# Recognizing an acidic, aromatic surface: a nanobody against a Knr4/Smi1-like protein

A surface that mixes carboxylates with aromatic and aliphatic side chains poses two problems at once. A binder must cover the nonpolar groups while leaving each acid either a polar partner or access to water. Here that surface belongs to a Knr4/Smi1-like domain-containing protein from Lactobacillales, and the binder is a 126-residue nanobody.

Target sequence: MWLELLEKIERIESGYGEKLNSPINLDKIKSLSKNEINEVKIFIEQEYSRFLTKVNGLDFNGSVLYGLKTDDNCSAEVYDFFEYNNIWHEVEENKPFVFIGENNISWFVHNPSNDEYLELDMPSAEVVEKFNSLDDLLESFLSDAIEYAS

Starting nanobody: QVQLQESGGGLVAAGGSLRLSCAASGNIEGINSMGWYRQAPGKERELVASIYIDGRTYYADSVKGRFTISRDNAKNTVYLAMASLKPEDTAVYYCAALYLERNYHGKIRRYPKFYWGQGTQVTVSS

A model of the two together, with the target as the first chain:
């Protein structure tokens, strides 16, 4: 389960004198997405909130999961979910996807049109791997992040 | 910051050839891949070809067999050799670098971003 992997990352970060980002409140999630693309907003509210209520994004040695910038966390190292989706959507091949995170070689995304979770090659957007769920994507992502850091 | 300078565009007859160049300068050590994108009027930028840091290449299906991407590491320059050009290849061609800035607790930290050149016009006449 990815919660155990997150706990392991927390212990590693503690060794550097760092803490993981504080979780975000569900009420704040619902209020932040008024002006955003509907598919991205829906994904955050229905699926990704399960991660955000544990940690508001993550940057673990270049393995990045997006979070939500808010007024009270503007000094935190949060890679904003909407900001990065806007960046990636500047390229036509990327437009079908909701981008969840990335590492040195891949993007990790949700395709809302067929409910697939994918690892995409960066920058070609070719499919590298398919996951059955957000939970499986997060487990694979965090497991690889820990392996690359060791 | 990374700066990208394109050159080599122009007007060419169908079936002709062009070679685009893109010189990278500035803080180039974080570049993960470089490539060429193109934008026709009224369309978004689309990927044409990429060259990865490890030397692998990628080509869009529409240009496979006609275009070749290559890199001169000594000059930090990427080239796009375009052959058998078609009117459909008419676009502004942008050099792009996918930059992964890394400095994390004394290790490199990621900050993924596209850097874009100014663009060079390629026009293929029928």
């Amino acid at each position: 389960m990815w919660l155990e992997l997150l706990e392991k990352i927390e212990r590693i970060e503690s060794g550097y004198g760092e803490k993981l980002n504080s979780p975000i409140n569900l009420d704040k999630i619902k209020s932040l997405s008024k002006n955003e693309i509907n598919e991205v907003k829906i994904f955050i509210e229905q699926e990704y909130s399960r991660f955000l209520t544990k940690v508001n994004g993550l940057d673990f040695n270049g393995s990045v999961l997006y979070g939500l910038k808010t007024d009270d966390n503007c000094s935190a190292e949060v890679y904003d979910f909407f900001e990065y989706n806007n960046i990636w959507h500047e390229v036509e091949e990327n437009k079908p996807f909701v981008f969840i995170g990335e590492n040195n070689i891949s993007w990790f995304v949700h395709n809302p049109s067929n409910d697939e979770y994918l690892e995409l090659d960066m920058p070609s957007a070719e499919v590298v791997e398919k996951f059955n769920s957000l939970d499986d994507l997060l487990e694979s992502f965090l497991s690889d992040a820990i392996e690359y850091a060791s | 910051q990374v700066q990208l300078q394109e050159s080599g565009g122009g007007l060419v007859a169908a079936g002709g050839s062009l070679r685009l160049s893109c010189a990278a300068s500035g803080n180039i050590e974080g570049i993960n891949s470089m490539g060429w994108y193109r934008q026709a009027p009224g369309k978004e930028r689309e990927l044409v070809a990429s060259i990865y840091i490890d030397g692998r290449t990628y080509y869009a299906d529409s240009v496979k067999g006609r275009f070749t991407i290559s890199r001169d590491n000594a000059k930090n320059t990427v080239y796009l050799a375009m052959a058998s050009l078609k009117p459909e290849d008419t676009a502004v061609y942008y050099c792009a670098a996918l930059y992964l800035e890394r400095n994390y607790h004394g290790k490199i930290r990621r900050y993924p971003k596209f850097y874009w050149g100014q663009g060079t016009q390629v026009t293929v006449s029928s």

Numbering is sequential along each chain and follows no antibody scheme. All structures and binding outcomes come from computation, and none is measured. Each step alters the best design so far, called the template, and is compared with it. Substitutions are always in the binder.

## Step 1: Y52M

Y52, in CDR2, hydrogen-bonds to target D121 and packs against both D121 and P123. As far as predicted binding goes, Y52M is strongly detrimental, and the template stands.

The variant has no reliable bound model. Methionine offers neither a ring to lay against proline nor a hydroxyl for the carboxylate, and either loss could matter.

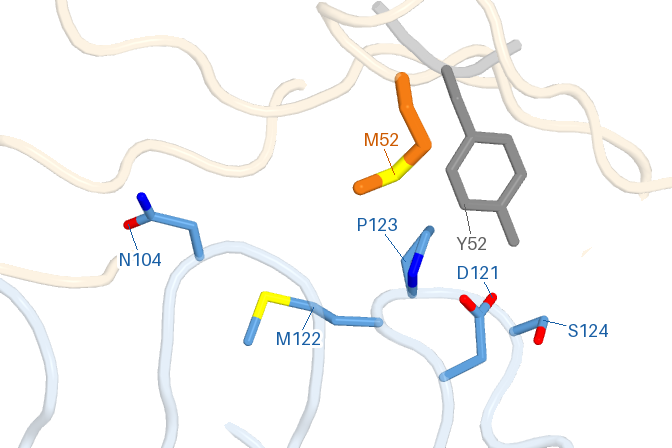
Y52M near target D121 and P123, with the old side chain gray, the new one orange and target residues blue. In every panel, a dashed line is a polar contact in that particular model; some don't hold up in repeat predictions, and the text doesn't count them.

## Step 2: Y58K

Y58, also in CDR2, rests on target S124 and E126. Predicted affinity declines with Y58K, which is dropped.

Lysine keeps both neighbors and adds a salt bridge to E126. An ion pair that competes with water may be worth less here than the packing of a flat ring.

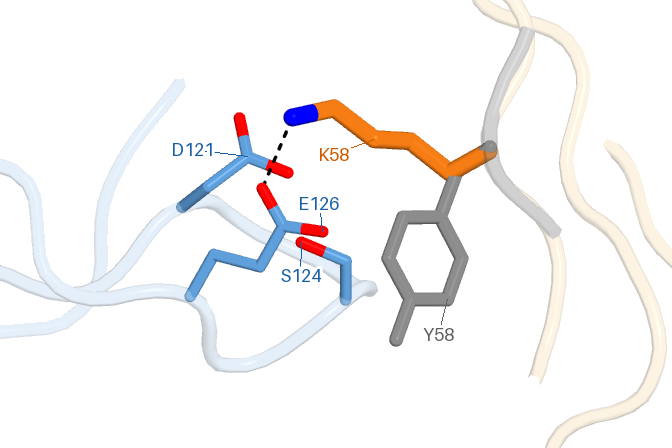
Y58K beside target S124 and E126.

## Step 3: N32D and R109K

N32, in CDR1, grazes target N104 and M122, while R109, in CDR3, forms a salt bridge with target E77. Against the template, the N32D/R109K variant loses on predicted affinity and is set aside.

D32 only brushes N104, and K109 lies loosely near target D59, E77 and Y79 without the bridge. Binder Y104 also leaves target F60 and N61. The lost ion pair or the added acid could be responsible.

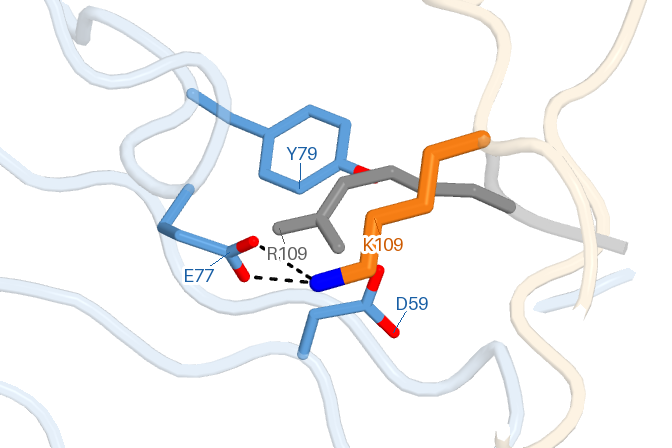
R109K near target D59, E77 and Y79, with the old binder laid onto the new pose.

## Step 4: I108T and P112S

Both positions lie in CDR3. I108 has no lasting target contact, whereas P112 packs against target Y84, W88 and E102. For predicted binding, I108T with P112S is beneficial, and the variant becomes the template.

T108 remains free of the target. S112 stays against W88 and hydrogen-bonds to E102 and, through its backbone, to Y84. Binder R110 gains packing on target Y79, and binder W116 a hydrogen bond to target E90. Serine supplies donors that proline lacks, a plausible explanation, although neither substitution is tested alone.

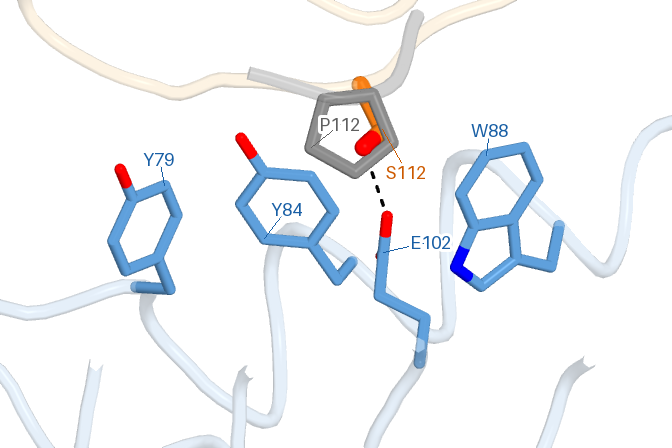
P112S among target Y79, Y84, W88 and E102.

## Step 5: S50D and L100P

S50, in CDR2, lightly meets target P123, and L100, in CDR3, covers target N104 and M122. Computed affinity falls steeply with S50D and L100P, so neither is kept.

D50 now presses on P123, as does binder L98, while P100 retains N104 but loses M122. A charge against a nonpolar ring is probably costly, and proline may also distort CDR3.

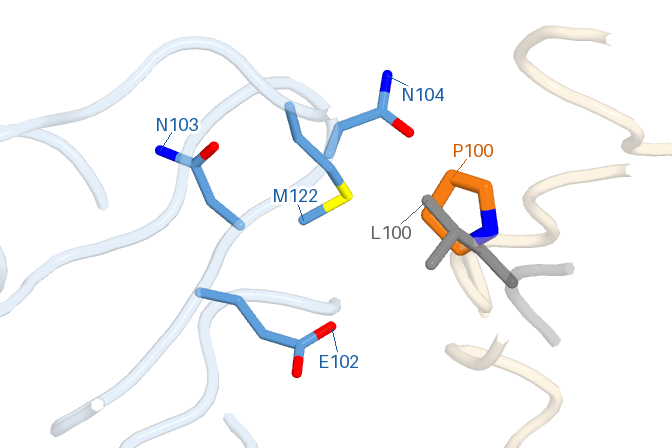
L100P near target N104 and M122.

## Step 6: S33G and R109V

S33, in CDR1, packs on target P123. In this template R109 lies against target A76, close to the like charge of target K69. The S33G/R109V variant loses heavily to the template on predicted affinity and is discarded.

G33 gives up P123, and V109 sets a nonpolar side chain against target E77. Lost packing, a looser CDR1 and an unpartnered acid are all possible causes.

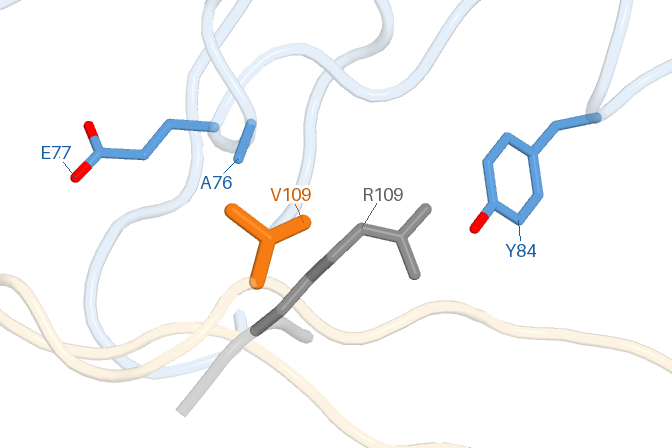
R109V near target A76 and E77.

## Step 7: R102K

R102, in CDR3, makes only glancing contact with target N61. In terms of modelled binding, R102K is neutral, and the template is unchanged.

K102 has no steady partner. Binder R110 gains a hydrogen bond to target N104, while binder Y104 leaves target N61. Position 102 seems peripheral enough for either basic residue to serve.

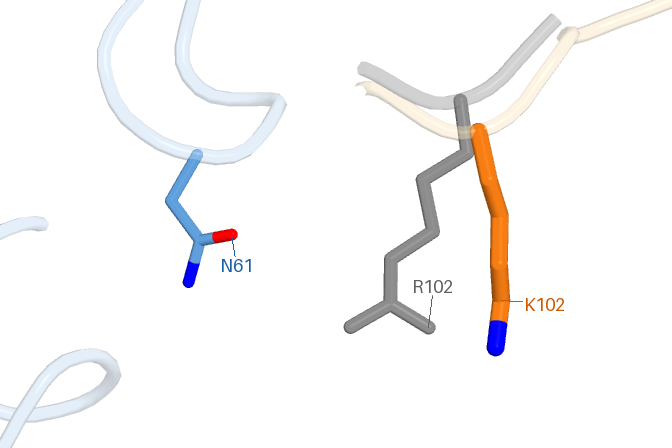
R102K near target N61.

## Step 8: H105I

H105, in CDR3, packs against target Y16. Predicted affinity shows no real departure from the template with H105I, which is not adopted.

Isoleucine finds no lasting contact, and binder Y104 again parts from target N61. These contacts apparently contribute little.

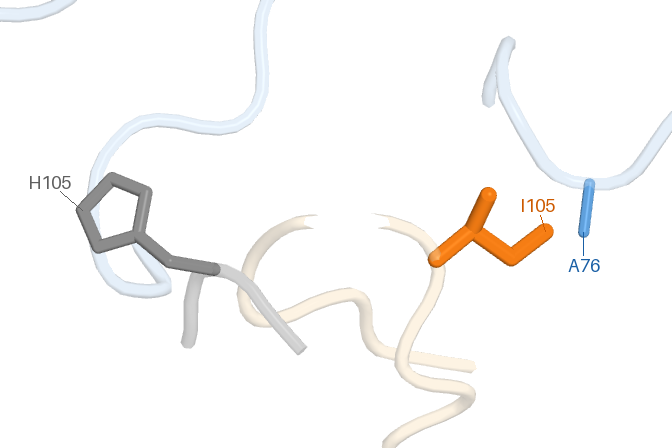
H105I with target A76, the old binder laid onto the new pose.

## Step 9: Y52L and L98I

Y52 holds target D121 and P123, and L98, in CDR3, packs on target W88 and M122. Against the template, the Y52L/L98I variant loses by a wide margin on computed affinity and is dropped.

L52 keeps only P123, and I98 trades W88 for P123 while retaining M122. Binder R110 also loses its packing on target V64 and its salt bridge to target E102. As with Y52M, a nonpolar replacement cannot hydrogen-bond to D121, but the altered branching at 98 may share the blame.

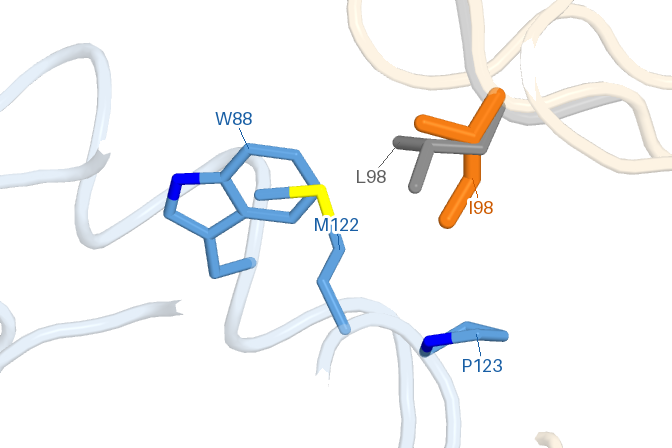
L98I among target W88, M122 and P123.

## Step 10: F114L

F114, in CDR3, sits against target W88, V91 and W107. As far as expected binding goes, F114L is detrimental, so phenylalanine stays.

Leucine reaches only W88, and binder L47 slips off target S124. This hydrophobic patch seems to need the breadth of a ring.

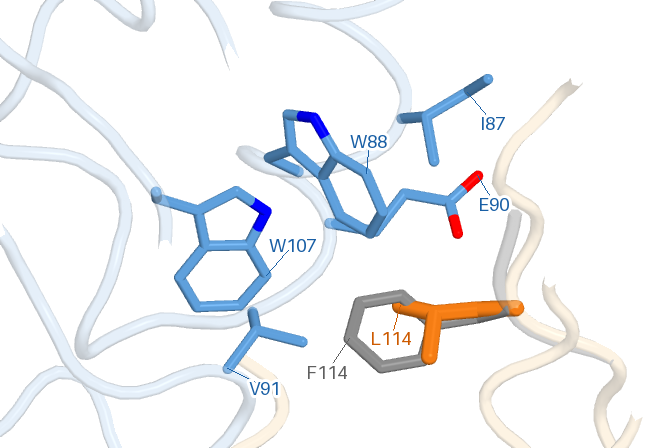
F114L near target W88, V91 and W107.

## Step 11: L98A and R110I

L98 covers target W88 and M122. R110, in CDR3, packs along target G62, V64 and Y79, hydrogen-bonds to Y79 through its backbone and forms a salt bridge with target E102. Predicted affinity declines sharply with L98A and R110I, and the template is retained.

No dependable complex emerges. Alanine would leave nonpolar surface uncovered and isoleucine cannot pair with E102, but their effects cannot be separated.

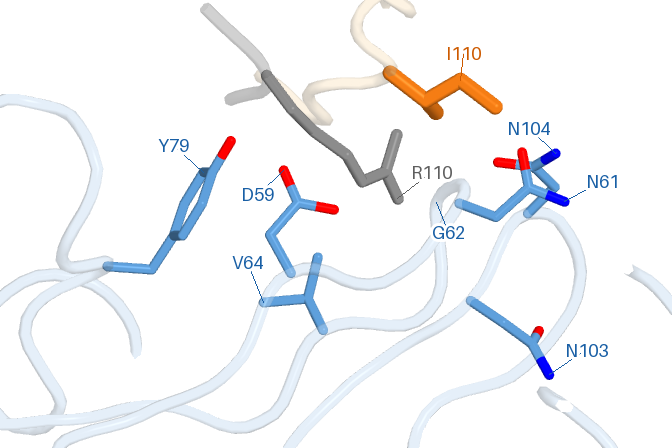
R110I near target G62, V64 and Y79, with the variant laid onto the earlier design's pose.

## Step 12: Y104Q and H105E

In CDR3, Y104 touches target N61 and H105 touches target Y16. The Y104Q/H105E variant ties with the template on predicted affinity and is not carried forward.

Neither new residue holds a contact, and binder R110 loses packing on target V64 and Y79. Tolerance even of an acid suggests that this stretch of the loop can remain in solvent.

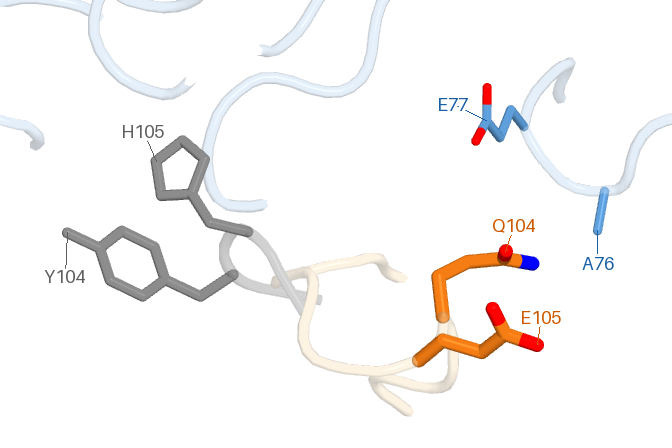
Y104Q and H105E with target A76 and E77, the old binder laid onto the new pose.

## Step 13: Y58H and Y111I

Y58 lies on target S124 and E126, while Y111, in CDR3, now only skims target Y79 and Y84. For computed binding, Y58H with Y111I is neutral, leaving the template in place.

H58 preserves both contacts, and I111 just reaches Y84. The contrast with Y58K suggests that a ring matters at 58 more than the tyrosine hydroxyl does.

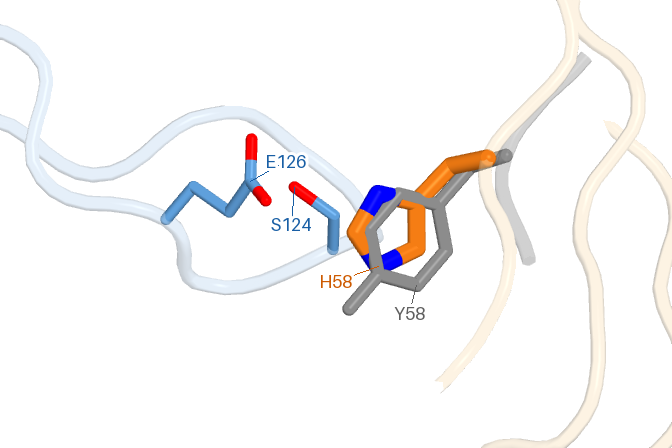
Y58H beside target S124 and E126.

## Step 14: L98R and R110L

L98 packs on target W88 and M122, and R110 pairs with target E102. Modelled affinity drops far below the template's with L98R and R110L, and both are discarded.

The binding pose is again unresolved. The exchange preserves net charge, but would put a cation on a hydrophobic patch and remove the partner of E102. Placement of charge seems to count for more than its total.

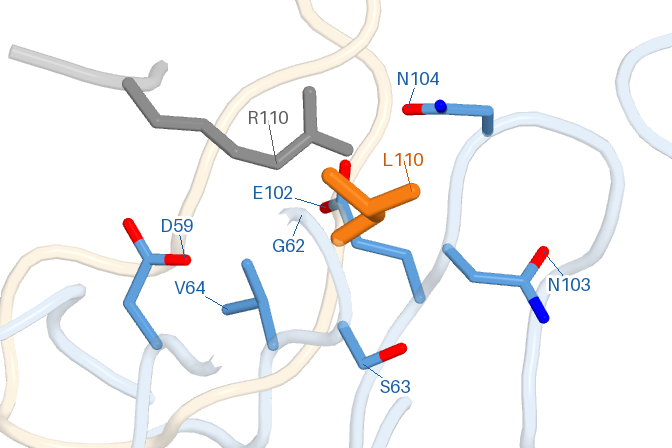
R110L near target G62, V64 and E102, with the variant laid onto the earlier design's pose.

## Step 15: Y58H and R102Y

Y58 rests on target S124 and E126, and R102 grazes target N61. Against the template, the Y58H/R102Y variant wins on predicted affinity and takes its place.

H58 keeps the same neighbors, and Y102 has no stable contact. Binder R110 gains a hydrogen bond to target N104, while binder Y104 and H105 release target N61 and Y16. That bond also appears with the neutral R102K, so the contacts do not explain the gain, and neither substitution can be credited alone.

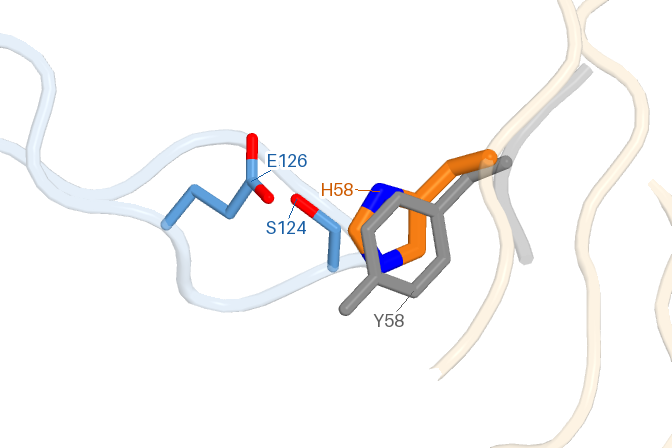
Y58H against target S124 and E126.

## Step 16: S33N and Y52E

S33 and Y52 both pack on target P123, and Y52 also hydrogen-bonds to target D121. As far as predicted binding goes, S33N with Y52E is severely detrimental, and the template stands.

The complex cannot be modelled with confidence. Glutamate would remove the ring and confront D121 with a like charge, and the larger asparagine may crowd P123.

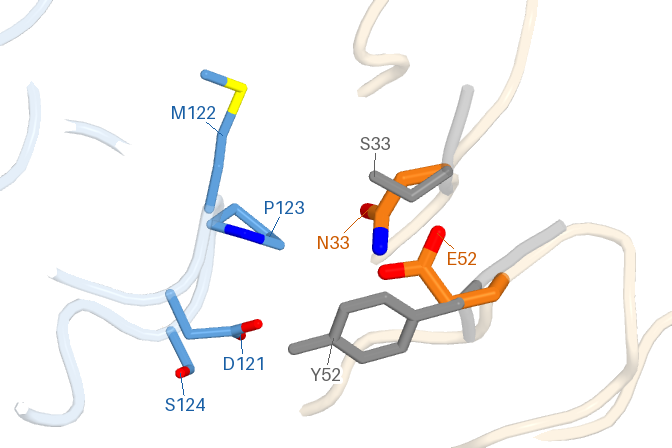
Y52E and S33N near target D121 and P123.

## Step 17: K113R

K113, in CDR3, has only a faint contact with target W88. Predicted affinity improves with K113R, which enters the template.

Arginine packs against target I87 and forms no salt bridge. Since the charge is unchanged, its longer reach and flat guanidinium group probably account for the benefit.

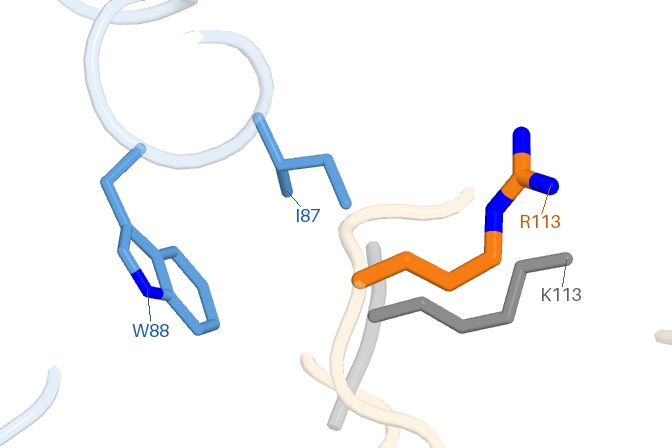
K113R beside target I87 and W88.

## Step 18: S50E and S112E

S50 just touches target P123. S112 packs on target Y84 and W88 and hydrogen-bonds to target E102. The S50E/S112E variant loses badly to the template on expected affinity and is not kept.

No trustworthy pose is found. E112 would replace a donor to E102 with a repelling charge, while E50, like the earlier aspartate, would bring an acid up to P123. Either could be disruptive.

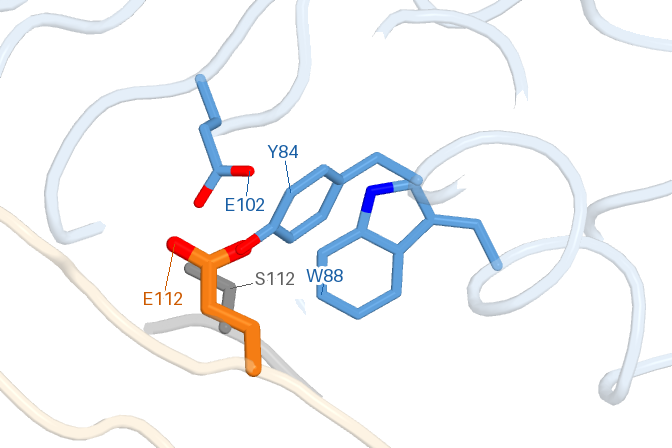
S112E among target Y84, W88 and E102.

## The resulting nanobody

The best design is the template from step 17, carrying Y58H, R102Y, I108T, P112S and K113R. Its interface is modelled with confidence, and its predicted binding is far better than that of the start.

Final sequence: QVQLQESGGGLVAAGGSLRLSCAASGNIEGINSMGWYRQAPGKERELVASIYIDGRTHYADSVKGRFTISRDNAKNTVYLAMASLKPEDTAVYYCAALYLEYNYHGKTRRYSRFYWGQGTQVTVSS

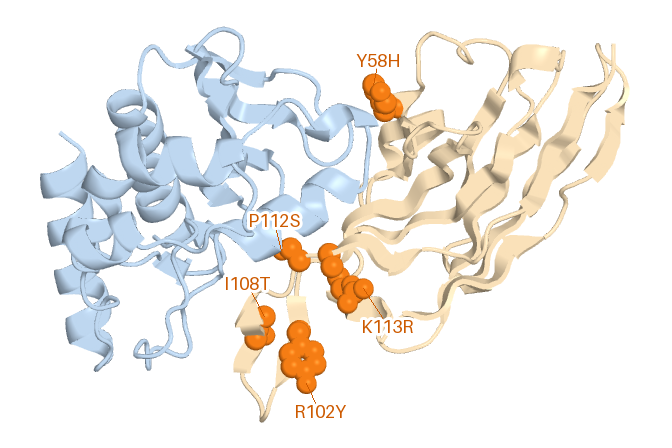
The whole final complex, with the target pale blue, the binder pale orange and side chains that differ from the start as orange spheres.

## What this target wants

The predictions favor hydrophobic cover for the target's W88, V91 and M122, supplied by binder L98, L100 and the ring of F114. They favor tyrosine at binder 52, serving both target D121 and P123, and a ring at 58 against target S124 and E126. Around target E102 they favor donors, with a small serine at binder 112 and arginine at 110, while arginine at 113 adds packing on target I87. The preferences at 98, 100, 110 and 112 rest on paired substitutions and are less certain.

The binder framework, never varied here, completes the modelled interface. Y37 and W116 cover target V91, and E44, R45 and L47 make polar contacts with target K95, E92 and E93. Binder positions 102, 104, 105, 108 and 111 appear tolerant.

The predictions disfavor acids facing the target's D121, P123 or E102, charge on its hydrophobic patch, and trading a well-seated ring for an aliphatic chain, even one that brings a salt bridge.